Side-chain swaps in a minibinder against a DUF302 protein

The target is a DUF302 domain-containing protein from Bacillaceae.

Target sequence: MYHYVVTSEKSAAELKDALYEVVPTIQFGILGELDLMAIMQKKGVDYNQASYAFEVCNPKRAKALIDQNPLAHMFLPCKVMIYEVDGTTHIGMPRPSTQAKMLEDDMLIELAKEVEDILIGAIDQIK

Starting binder: GENGEISEEEELALMFAMNALMAALRKVDEDDDDGLSEEEFKAIIEGYLKYLQLMAKEAKKQQ

Predicted structure:
């Protein structure tokens, strides 16, 4: 189980607004947003379903992960995706704990799981 | 969602490549002179869309 993903009755745009509201309440920031539908249309790719990708970061926790294992740079910052498939909105992320497991560092896995649980709580609150 | 024809190894590779995929997509978003060929851009989009399909498939399993 490599991802946490749930569905929502909200639109992707509504979930995006909710994500921007909830993320600061858990001491994270949104470092960046990609509107994949707009990017694909800009390059002439016919894609008409909302699709957003976000980079989210709690700087103190990111530092702790990197201090524990510098290879954490390979999967930081954390990613959250919001996208519509056939009229159903999905919100999810790759699990930081799964990414950390690939590095076989037990303390890194525990730190990543703390981050993961916080982000799951935020996702569950807004879905 | 349709299942993807993606192996576990390919799924893990996409997870590791995600930083690079998002950085490339950000450059396309921010800069018309992004340095990507049409083939390179299509490969990036295909990889990203496959990844979204994997996530949707996992949502069904988590129900």
């Amino acid at each position: 189980m490599y991802h946490y993903v749930v569905t929502s009755e909200k639109s992707a745009a509504e979930l995006k607004d909710a994500l921007y509201e909830v993320v600061p309440t858990i001491q994270f920031g949104i470092l960046g947003e990609l509107d994949l539908m707009a990017i694909m249309q800009k390059k002439g790719v016919d894609y008409n379903q909302a699709s957003y990708a976000f980079e989210v970061c709690n700087p103190k926790r990111a530092k702790a992960l990197i201090d524990q294992n510098p290879l954490a740079h390979m999967f930081l910052p954390c990613k959250v995706m919001i996208y519509e498939v056939d009229g159903t909105t999905h919100i999810g992320m790759p699990r930081p704990s799964t990414q950390a497991k690939m590095l076989e560092d037990d303390m890194l896995i525990e730190l990543a799981k703390e981050v993961e649980d916080i982000l799951i709580g935020a996702i569950d609150q807004i879905k | 969602g349709e299942n993807g024809e993606i192996s576990e190894e390919e799924e893990l590779a996409l997870m590791f490549a995600m930083n690079a995929l998002m950085a490339a997509l950000r450059k396309v978003d921010e800069d018309d002179d992004d340095g990507l060929s049409e083939e390179e851009f299509k490969a990036i989009i295909e990889g990203y869309l496959k990844y979204l399909q994997l996530m949707a498939k996992e949502a069904k399993k988590q129900q």

Nothing here has been made or tested, so all structures and binding effects are predictions.

The predicted outcome for R26M is a loss against the parent, meaning the best binder so far, here the starting one. R26, on the binder's first helix, lies against target L34 and forms a salt bridge with target E55. Methionine keeps a long, greasy chain but has no charge to offer E55, which may be the trouble. The mutant has no reliable pose, so its contacts are unknown.

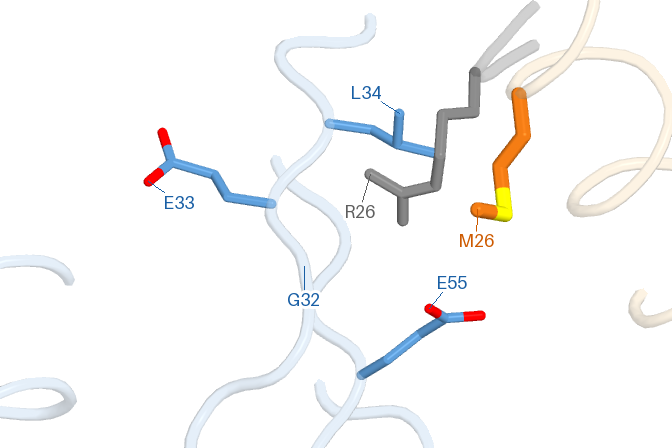
R26M near target L34 and E55, with the old side chain gray, the new one orange and target residues blue. Only one of the repeated predictions is pictured each time, with dashes for its possible hydrogen bonds; the text follows the consensus of the predictions, so the two can differ.

R26N leaves the predicted hold on the target looser than the parent's, again without a trustworthy pose. Asparagine can hydrogen bond, but it is neutral and probably too short to cover target L34 and reach E55 as arginine does.

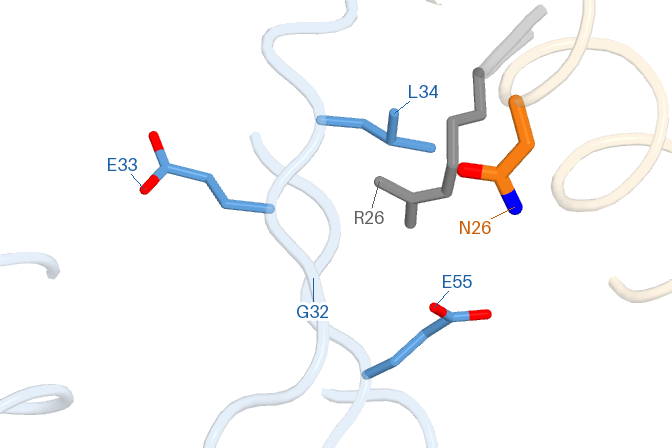
R26N beside target L34 and E55.

N19F is expected to bind far more weakly than the parent. In the first helix, N19 hydrogen bonds to target K79 and to the backbone of target M74 and L76. A phenyl ring cannot make those bonds and likely crowds the polar groups it leaves unpaired, though the mutant cannot be placed with confidence.

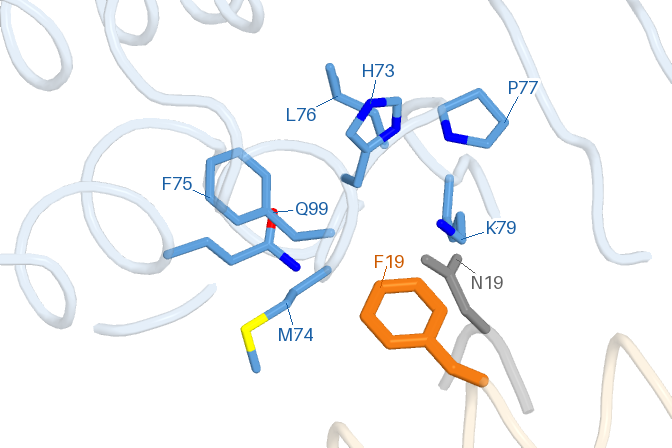
N19F laid onto the parent's pose, near target M74, L76 and K79.

For F16A, the computed result is a loss. The parent's F16, about a turn before N19, rests on target M74. The mutant's pose is uncertain, but cutting the ring back to a methyl presumably gives up that hydrophobic contact.

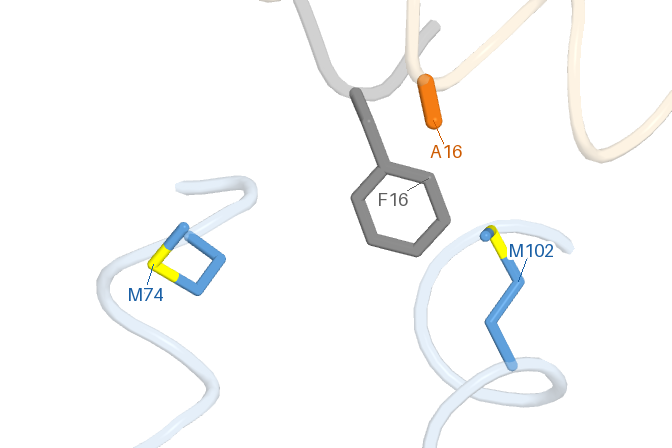
F16A with target M74 and M102.

Y48K loosens the predicted grip by a large margin. Y48 sits on the binder's second helix, against target L36 and M81. No dependable pose emerges, but a flexible, charged lysine looks like a poor substitute for a broad ring on such an oily surface.

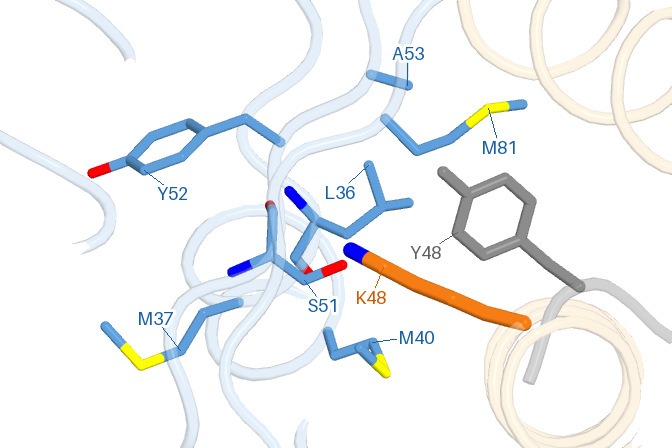
Y48K laid onto the parent's pose, near target L36 and M81.

R26Q probably binds less tightly than the parent, going by the model, and its pose is also unresolved. Glutamine reaches further than asparagine but still cannot form the salt bridge with target E55. All three replacements for R26 are neutral, which points to the positive charge as what matters.

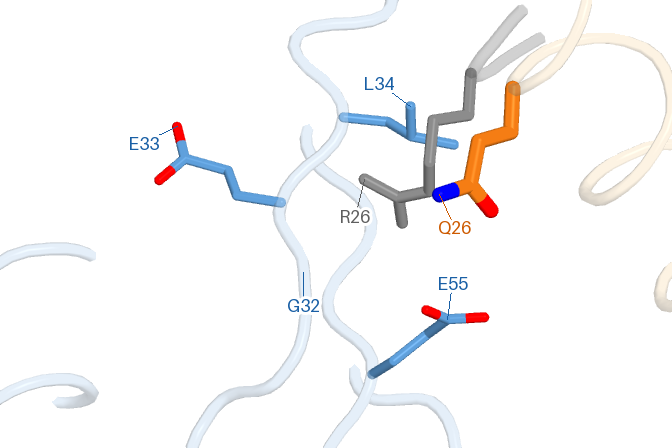
R26Q next to target L34 and E55.

M55W comes out as a predicted loss. The binder's M55, on the second helix, nestles among target H3, V5, M81, Y83, G92 and M93. Methionine can bend to fit that space, whereas tryptophan may be too big and rigid. With no firm pose for the mutant, that remains an inference.

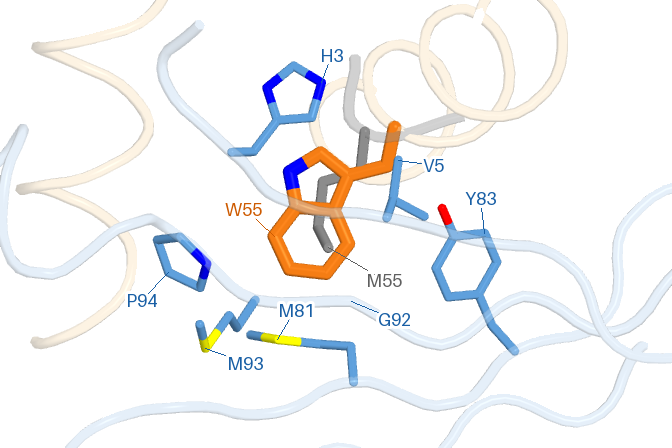
M55W among target H3, V5, M81, Y83 and G92.

D29A tightens the modelled hold and becomes the new parent. At the end of the first helix, D29 touches target I39. Alanine keeps that contact and adds a backbone-mediated hydrogen bond with target K42, as does binder D31. Elsewhere, binder A56 picks up target H90, while binder L25 leaves target L36. A methyl plausibly suits the neighboring isoleucine better than a carboxylate does, and alanine also favors a helix.

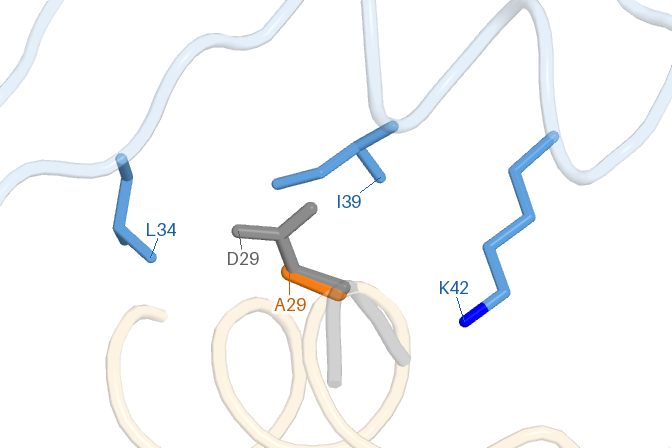
D29A near target I39 and K42.

G1N is predicted to bind more weakly than the parent. Neither residue at the binder's N-terminus makes lasting contact with the target. Binder L25 regains target L36 and binder Q62 loses target M1, but these distant shifts do not explain the result.

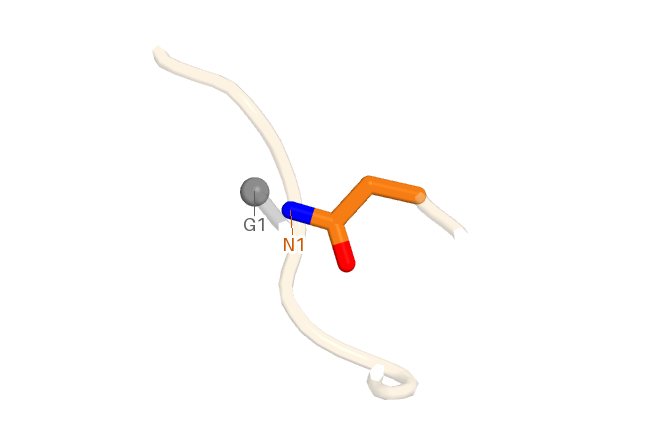
G1N with the parent laid onto the mutant's pose and no target residue close enough to draw.

The computed outcome for E8F+L54V is a large loss. In the parent, E8, early in the first helix, both touches and hydrogen bonds to target Y2, and phenylalanine keeps only the touch. On the second helix, L54 has no steady target contact and V54 just grazes target H3. Binder M15 gains target M102, but binder L12 loses target Y2 and the D31 bond to target K42 goes. The missing bond to Y2 and valine's poorer fit in helices could both contribute, and this mutant cannot separate them.

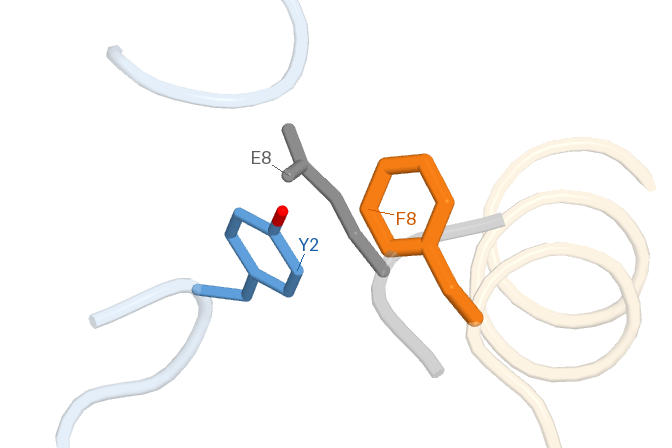
The E8F swap beside target Y2.

E8M leaves the predicted hold looser. Like phenylalanine, methionine lies against target Y2 without hydrogen bonding to it, and binder E58 also loses target M1. This swap comes alone, so it is better evidence that Y2 prefers a polar partner at position 8.

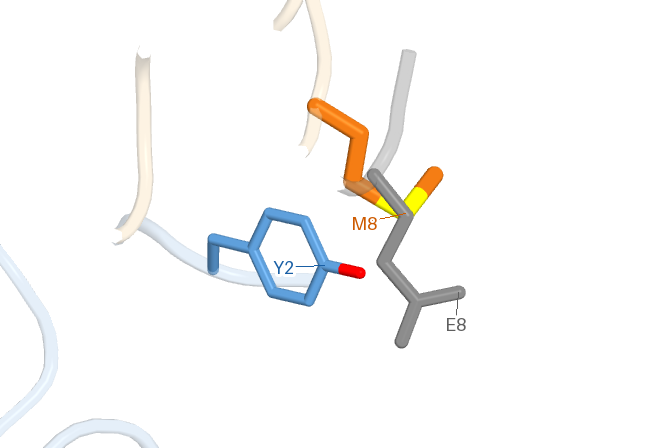
E8M beside target Y2.

A56T is expected to bind more tightly and takes over as parent. On the second helix, A56 touches target H90 and has a backbone-mediated hydrogen bond with target Y83. Threonine keeps both and adds a side-chain hydrogen bond to Y83, the likely source of the gain. Binder Y51 also picks up target P94 and binder E58 bonds to the backbone of target Y2, while binder Q62 loses target M1.

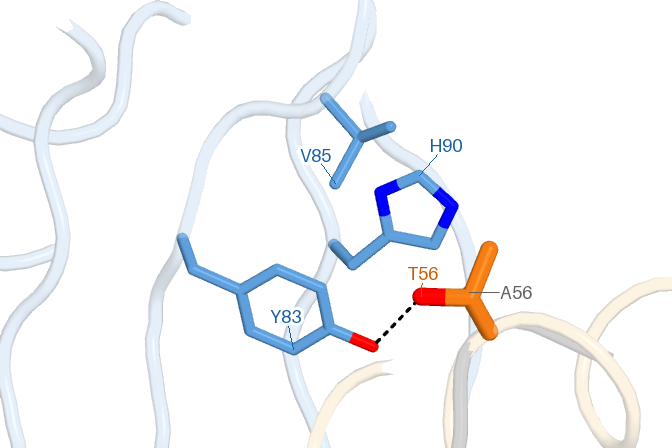
A56T with target Y83, V85 and H90.

F16L+E58D is a wash in predicted binding, so the parent stays. By now F16 touches target M74, Q99 and M102, and leucine keeps only M102. Late in the second helix, the shorter D58 still touches target M1 and hydrogen bonds to target H3, but gives up E58's packing against H3 and its bonds to the backbone of target Y2 and H3. Binder K61 gains target M1. The contacts thin out, so they do not readily explain the even result.

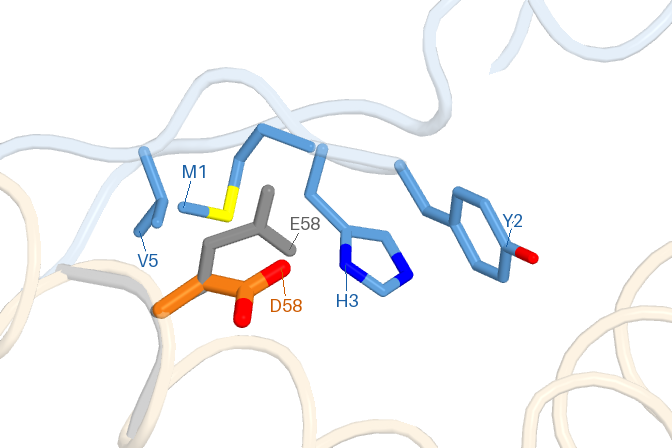
The E58D swap near target M1, Y2 and H3.

T56L loosens the modelled hold. Leucine retains the contact with target H90 and the backbone-mediated bond with target Y83, but has no hydroxyl for the side-chain bond. Binder E58 gains packing on target Y2, while binder M15 and F16 lose target P94 and Q99, respectively. Since threonine beats both alanine and leucine, the hydroxyl seems more useful here than bulk.

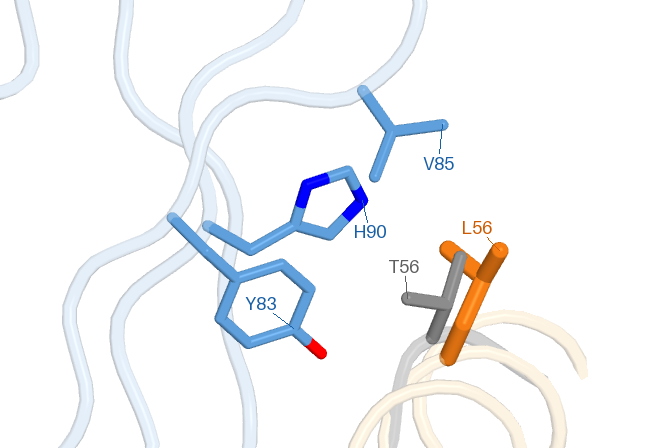
T56L with target Y83, V85 and H90.

A59E is probably indistinguishable from the parent in predicted binding and is not kept. Near the end of the second helix, A59 touches target V5, and glutamate extends to target V6 and T7 as well. Binder E58 and Q62 pick up target Y2 and M1, respectively. The new carboxylate finds no hydrogen bond or salt bridge, which may be why the extra reach earns nothing.

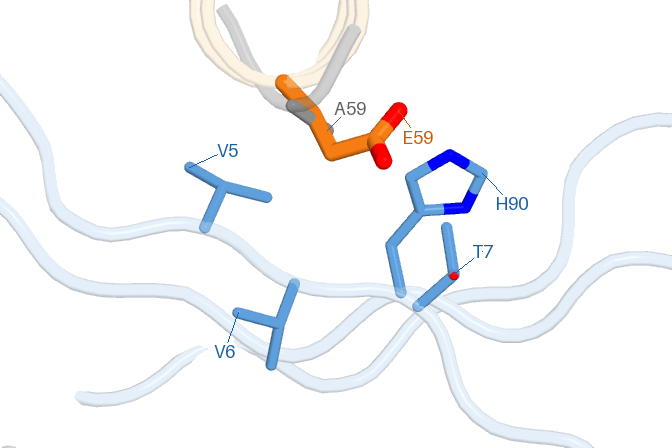
A59E along target V5, V6 and T7.

The computed outcome for E11Q is a wash, and the parent is unchanged. Both side chains lie against target Y2 from the first helix, suggesting that the charge matters little. Binder N19 adds a bond to the backbone of target H73, and binder E58 trades packing on target M1 for Y2.

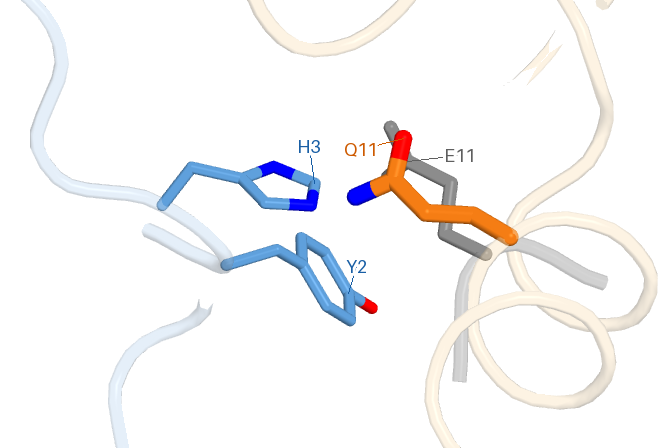
E11Q near target Y2 and H3.

E11V+L21I leaves the predicted hold tighter, and both swaps are kept. Valine still lies against target Y2, now offering the ring a fully nonpolar side chain. Position 21, also in the first helix, has no steady target contact with either residue, so any effect there is probably indirect. Binder L25 gains target L34, while binder M18 and Y51 lose target M81 and P94, respectively. N19 and E58 shift just as they do with E11Q, so those changes alone are unlikely to explain the gain. Neither swap is tried alone, so neither can take the credit.

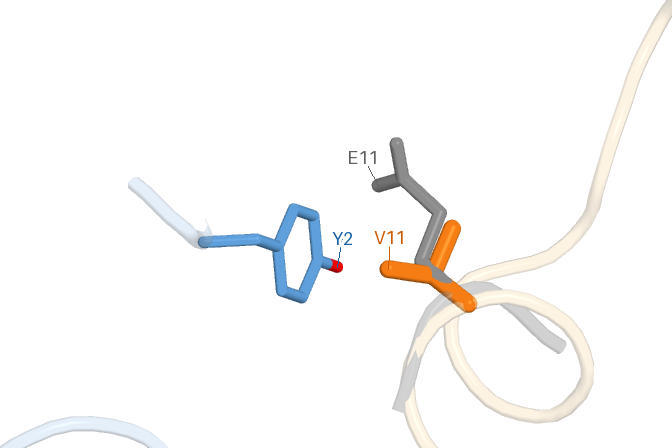
The E11V swap beside target Y2.

The best design overall is E11V+L21I+D29A+A56T, with a confidently modelled interface and predicted binding far better than the start.

Final binder: GENGEISEEEVLALMFAMNAIMAALRKVAEDDDDGLSEEEFKAIIEGYLKYLQLMTKEAKKQQ

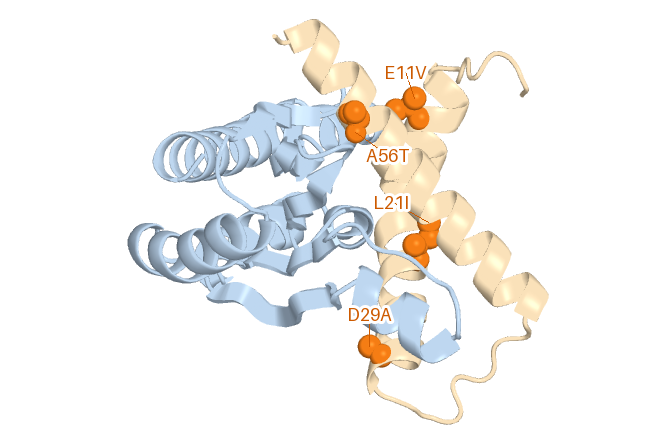
The final complex, with the target pale blue, the binder pale orange and side chains that differ from the start as orange spheres.

The predictions favor a binder that pairs hydrophobic packing with well-placed polar groups. On the polar side, they favor asparagine at binder position 19 for target K79 and the backbone around M74, arginine at 26 for target E55, glutamate at 8 for target Y2, and threonine at 56 for target Y83. For packing, they favor a sizable hydrophobe at 16, tyrosine at 48 against target L36, a flexible methionine at 55 between target V5, M81 and Y83, and alanine at 29 beside target I39. Binder M15, M22, F41 and L52 add packing, and D32 and D34 form salt bridges with target K42 and K43, though none of these is varied.

Binder positions 11 and 59 look more tolerant, and V11 and I21 are supported only as a pair. The swaps to avoid, going by the predictions, are those that put a hydrophobe in place of a hydrogen-bonding side chain at 8, 19 or 56, neutralize 26, cut 16 down to alanine, put lysine at 48, or crowd 55 with tryptophan.